The target was phospholipase A2 OS2 from Oxyuranus scutellatus scutellatus.

Target sequence: NLAQFGFMIRCANGGSRSPLDYTDYGCYCGKGGRGTPVDDLDRCCQVHDECYGEAEKRLGCSPFVTLYSWKCYGKAPSCNTKTDCQRFVCNCDAKAAECFARSPYQKKNWNINTKARCK

Starting minibinder sequence: MIDVGKLSDEELEEFLEDVSKQIDDYAKGKGKSKKEREHFKFIILNGFKLVQAEGPAEYSVVSEKDIEDLIKFVVQ

A model of the two together, with the target as the first chain:
Amino acid sequence: NLAQFGFMIRCANGGSRSPLDYTDYGCYCGKGGRGTPVDDLDRCCQVHDECYGEAEKRLGCSPFVTLYSWKCYGKAPSCNTKTDCQRFVCNCDAKAAECFARSPYQKKNWNINTKARCK
Amino acid sequence: MIDVGKLSDEELEEFLEDVSKQIDDYAKGKGKSKKEREHFKFIILNGFKLVQAEGPAEYSVVSEKDIEDLIKFVVQ
Repeated sequence: NLAQFGFMIRCANGGSRSPLDYTDYGCYCGKGGRGTPVDDLDRCCQVHDECYGEAEKRLGCSPFVTLYSWKCYGKAPSCNTKTDCQRFVCNCDAKAAECFARSPYQKKNWNINTKARCK
Repeated sequence: MIDVGKLSDEELEEFLEDVSKQIDDYAKGKGKSKKEREHFKFIILNGFKLVQAEGPAEYSVVSEKDIEDLIKFVVQ
């Protein structure tokens, strides 16, 4: 579920960066969906978008509302959910949260002109 | 700071009512319909219910700013 993804982001970065910083970044973080990712963080979001797309197409999941079970172990989000859909979406979110935490955040890539730069 | 993992069921109900009001206030300001606001409440309130059910953890402790940020993260 999207709220759980927000908690995972906090888990992976130890609370050092608000999930809000990822809601309008580059071409893919937030409402993006096309173009060449502008940096490593944007690539994390591209992969996450593709992961959600696969959950929808292959398993018929609704990622924004799929409730799963997970725990934070020393900044490592870990999925412990049972159904195929819950496990798939949980893994999408956990991988993205860890990818976000290890990727440099570049303020210049916040709120870019996606219509001009994301073709 | 509130540790959602340490809330009793009664305390959780009061917490969720407060968060629900915050969701309505923010989402109304963004022009969201009543149906859309109920959708956001379903996502956010169930997220907190599961945090309470898992019990105390590092991520279960939230400030008022953390709650506001989560609402903005989900609503847009």

All structures and binding outcomes described here were computed, and none was measured.

## Mutant 1: K72A

K72, in the binder's third helix, lay against target L20. With K72A, the binder was predicted to bind about as tightly, and the starting sequence remained the working design. Alanine still reached L20, suggesting that the lysine's length and charge added little.

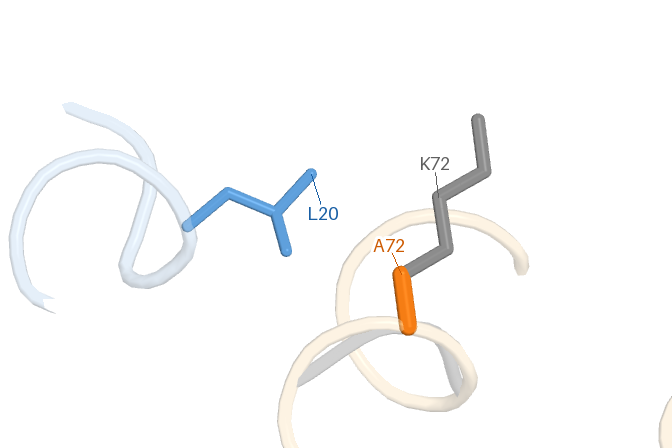
K72A beside target L20, with the old side chain in gray, the new one in orange and the target residue in blue. These views use one predicted model apiece and draw its polar contacts as dashes; the text goes by what most predictions agree on, which may be fewer bonds.

## Mutant 2: Y59W

Binder loop residue Y59 contacted target W70 and C72, and its backbone hydrogen-bonded to target R10. The prediction was that Y59W left binding essentially unchanged, and it was not kept. Tryptophan made the same contacts, so its larger ring apparently offered nothing extra.

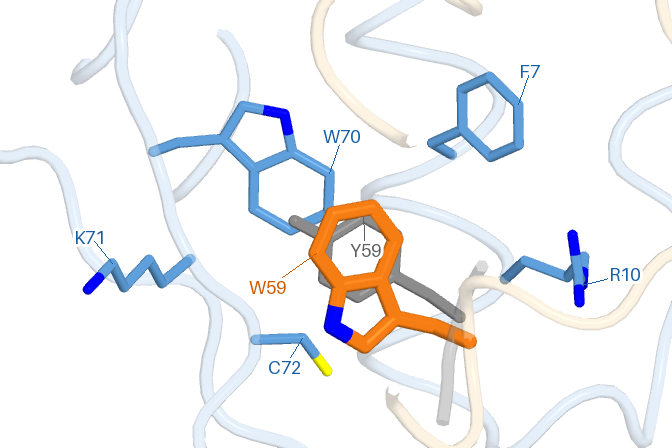
Y59W with target F7, R10, W70, K71 and C72.

## Mutant 3: I44F

I44, in the binder's second helix, only grazed target A3. The I44F mutant's predicted affinity fell below that of the working design, and it was set aside. Phenylalanine engaged A3 no better. Although new contacts appeared elsewhere, binder I43 and L70 lost target A3 and binder V74 lost target L2, suggesting that the ring displaced its neighbors.

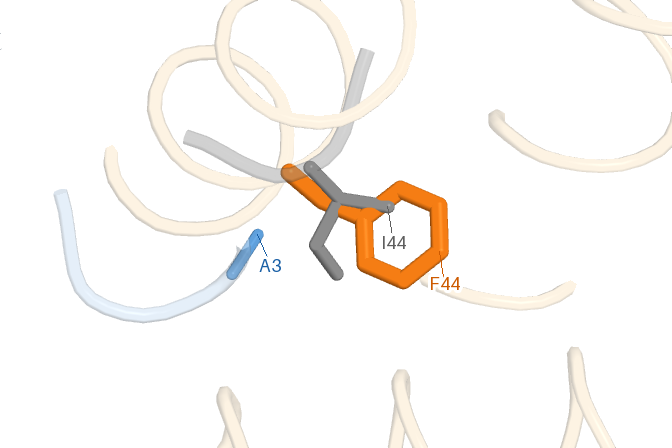
I44F beside target A3.

## Mutant 4: L70F

L70, in the binder's third helix, rested on target A3 and F7. Evaluation of L70F gave a far looser modelled binder than the working design, which was retained. The ring met target G6, F7 and R10 but left A3. Binder I43 also lost A3, and binder Y59 lost its backbone hydrogen bond to R10. The site probably suited leucine's shape and could not take a rigid ring without rearranging.

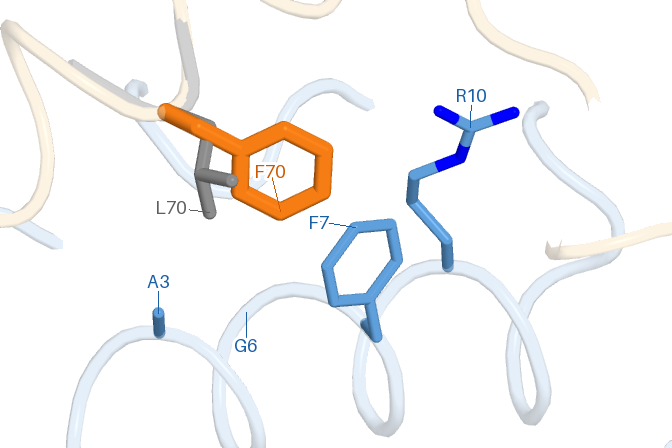
L70F among target A3, G6, F7 and R10.

## Mutant 5: V74F

V74, also in the binder's third helix, touched target L2 and A3. V74F sharply lowered the computed affinity and was dropped. Phenylalanine kept both contacts, but binder I43 lost its hydrogen bond to target N1 and its contact with target V65, and binder N46 left target L67. New contacts formed at binder loop residues E58 and Y59, as though the added bulk had tilted the binder.

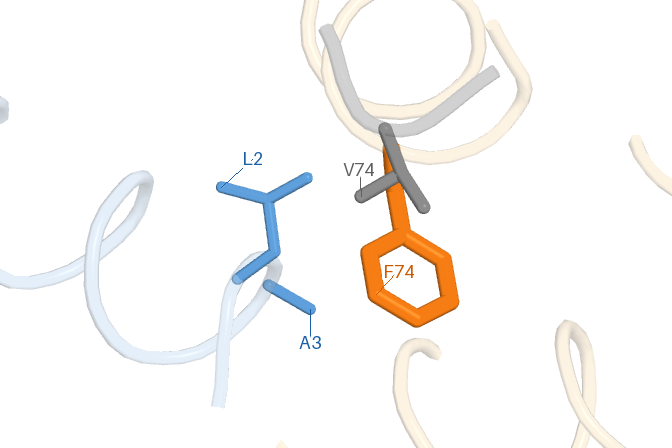
V74F beside target L2 and A3.

## Mutant 6: E13K

E13, in the binder's first helix, had no persistent contact with the target. In the E13K mutant, the binder's predicted hold was about the same, and glutamate was retained. Lysine likewise stayed clear of the target, which probably explained the tolerance of a charge reversal despite some shifted contacts elsewhere.

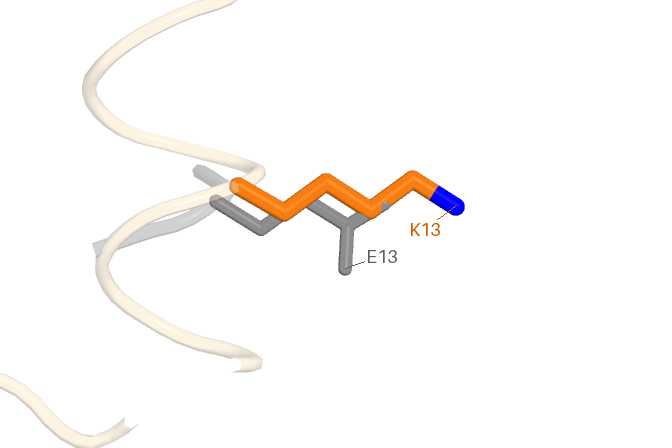
E13K, with no target residue near enough to be drawn.

## Mutant 7: F48A

F48, in the binder's second helix, lay against target F7. With F48A, the binder was predicted to bind far less tightly, so phenylalanine stayed. Alanine made no lasting target contact, and binder I43 lost target A3. The pairing of the aromatic side chains appeared to be a major hydrophobic anchor that a methyl group could not supply.

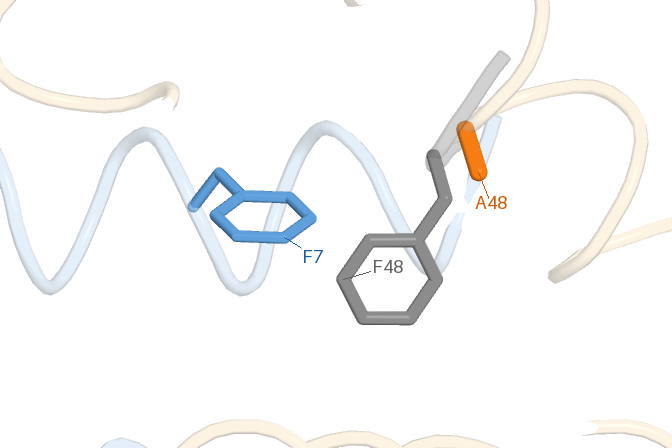
F48A beside target F7.

## Mutant 8: V51M

Binder V51, a helical turn beyond F48, also touched target F7. The calculations indicated that V51M strengthened binding, and this mutant became the working design. Methionine kept the F7 contact, while binder E54 gained a hydrogen bond to target S69 and binder Y59 reached target K71. The longer, flexible side chain may have fitted the ring better and let nearby residues settle.

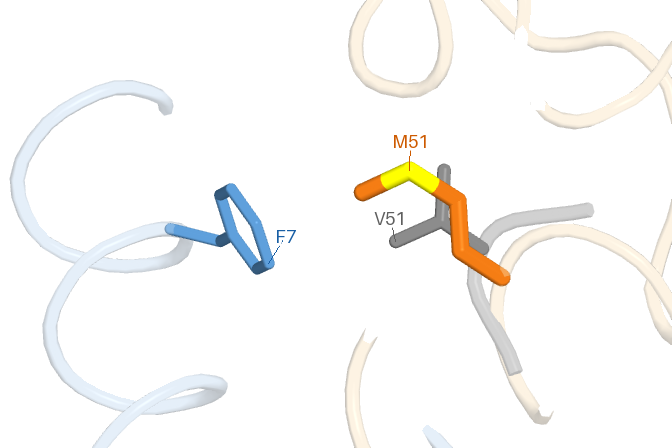
V51M beside target F7.

## Mutant 9: I44V

In the working design, now carrying V51M, binder I44 still only brushed target A3. The I44V mutant's predicted affinity stayed roughly level, and the replacement was not adopted. Valine made the same glancing contact and disturbed nothing else. Taken with I44F, this suggested that the position tolerated a small trim better than added bulk.

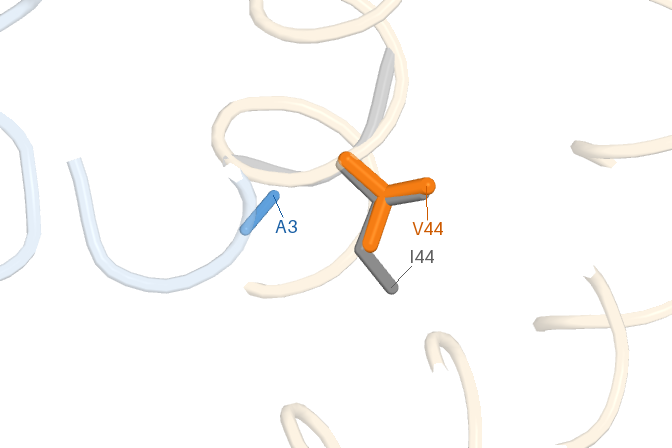
I44V beside target A3.

## Mutant 10: E54D

E54, in the binder's second helix, hydrogen-bonded to target S69. When E54D was evaluated, the modelled binder was about as tight as the working design, which stood. The shorter aspartate lost the bond and only skimmed target W70 and K71, while binder Y59 lost its contact with K71. Neither lost interaction therefore seemed essential.

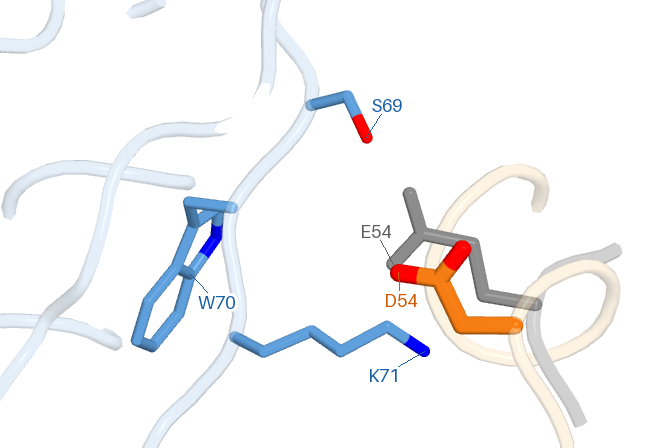
E54D with target S69, W70 and K71.

## Mutant 11: M51S

Binder M51 rested against target F7. The effect of M51S was to lower the predicted affinity, and methionine was kept. Serine had no stable target contact, and a new contact between binder V62 and F7 did not compensate. The order of methionine, then valine, then serine suggested that this position rewarded a nonpolar side chain with enough reach to cover the ring.

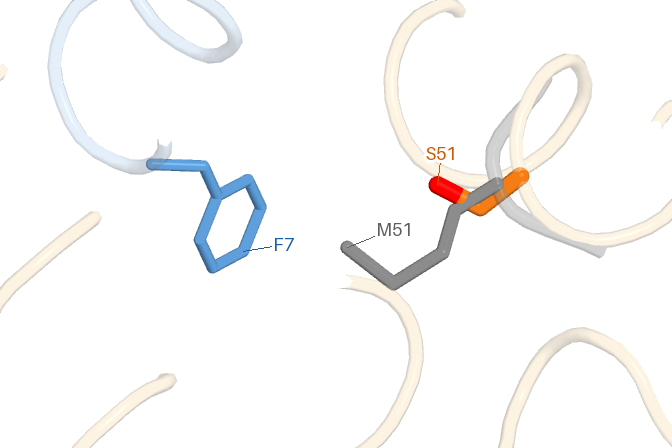
M51S beside target F7.

## Mutant 12: E54H

Binder E54, the hydrogen-bond partner of target S69, was next replaced with histidine. In the E54H mutant, the computed hold on the target was essentially unchanged, and the working design kept glutamate. Histidine preserved the bond and also leaned on S69, while binder V62 reached target F7. Negative charge was apparently not required at position 54.

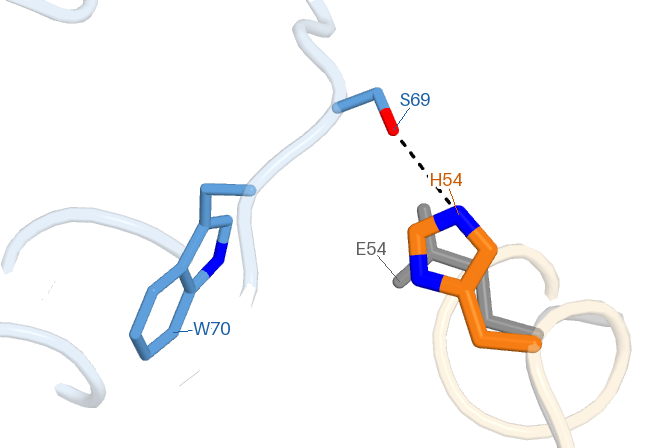
E54H with target S69 and W70.

## Mutant 13: F73L

F73, in the binder's third helix, sat among target L2, F5, G6, I9, P19 and T23. With F73L, the binder was expected to bind less tightly, and the replacement was discarded. Leucine retained only L2. Elsewhere, binder I43 lost target L2 and binder V62 gained target F7. The smaller side chain probably left much of this largely nonpolar pocket unfilled.

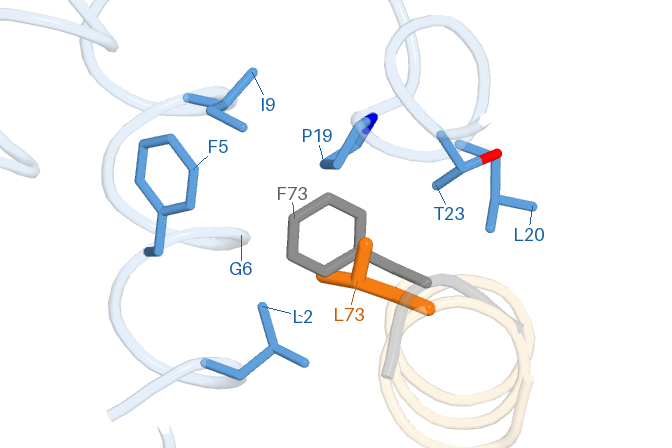
F73L among target L2, F5, G6, I9, P19, L20 and T23.

## Mutant 14: G47A

G47, in the binder's second helix, made only marginal contact with target N1 and L67. The prediction was that G47A strengthened binding, and it joined V51M in the working design. Alanine lightly touched target A3 and Q4 as well as N1 and L67. Binder V62 gained target F7, and binder I43 lost target L2. The methyl group may have filled a small gap or steadied the helix, although such light contacts did not establish the cause.

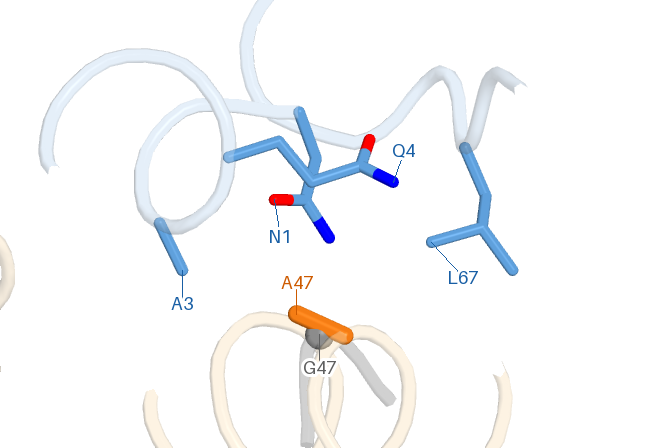
G47A among target N1, A3, Q4 and L67.

## Mutant 15: E17K

E17, in the binder's first helix, did not consistently touch the target. The E17K mutant's computed affinity remained about level with that of the working design, and it was not carried forward. Lysine found no partner on the target either. As at binder position 13, the charge probably lay too far away to matter.

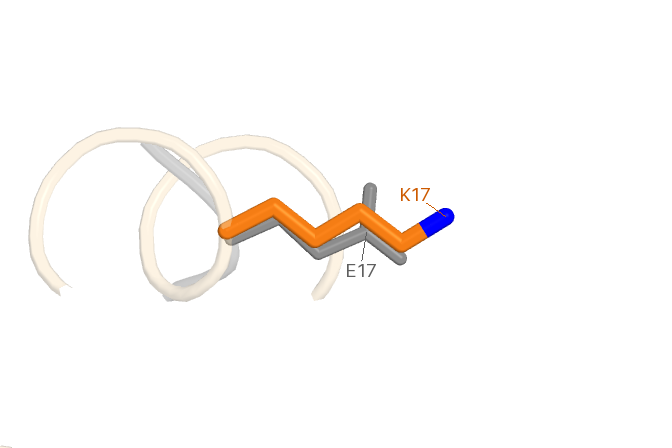
E17K, with no target residue near enough to be drawn.

## Mutant 16: Y59E

In the working design, binder Y59 lay along target W70, K71 and C72 and hydrogen-bonded to the W70 backbone. Evaluation of Y59E gave a binder predicted to be tighter, and the replacement was adopted. Glutamate still touched these residues, formed a salt bridge with K71 and hydrogen-bonded to the C72 backbone, while its own backbone bonded to target R10. Binder E58 gained contact with C72, and binder N46 lost target L67. Since tryptophan had changed little, charge pairing and hydrogen bonding probably suited this target strand better than aromatic bulk.

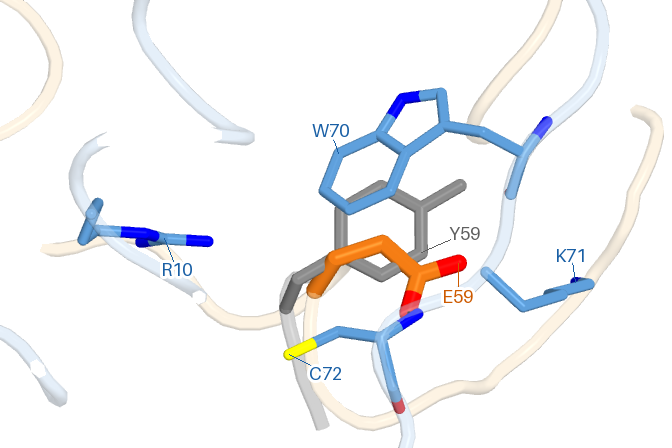
Y59E with target R10, W70, K71 and C72.

## Final design and target preferences

The best design carried V51M/G47A/Y59E and was predicted to bind far more tightly than the start.

Final sequence: MIDVGKLSDEELEEFLEDVSKQIDDYAKGKGKSKKEREHFKFIILNAFKLMQAEGPAEESVVSEKDIEDLIKFVVQ

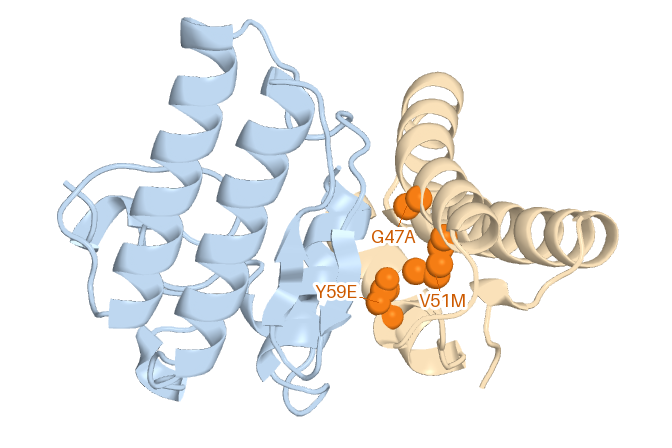
The final complex, with the target in pale blue, the binder in pale orange and the side chains that differ from the start as orange spheres.

The predictions favored a binder whose second and third helices covered the nonpolar face of the target's N-terminal helix. Phenylalanine was preferred at binder position 48, against target F7, and at 73, in the pocket running from target L2 to T23. Methionine at binder position 51 also served target F7, and alanine was preferred to glycine at binder position 47. Beside the target's W70 to C72 strand, the predictions favored glutamate at binder position 59, paired with target K71. Binder I43, D66 and D69 made polar contacts with target N1, R10 and S18, respectively, but were never varied.

The predictions disfavored shrinking the anchors at binder positions 48, 51 and 73. They also disfavored phenylalanine at binder positions 44, 70 and 74, near target A3, where branched aliphatic side chains fared better, by a wide margin at 70 and 74. Binder positions 13, 17, 54 and 72 tolerated the replacements tried, with no predicted gain.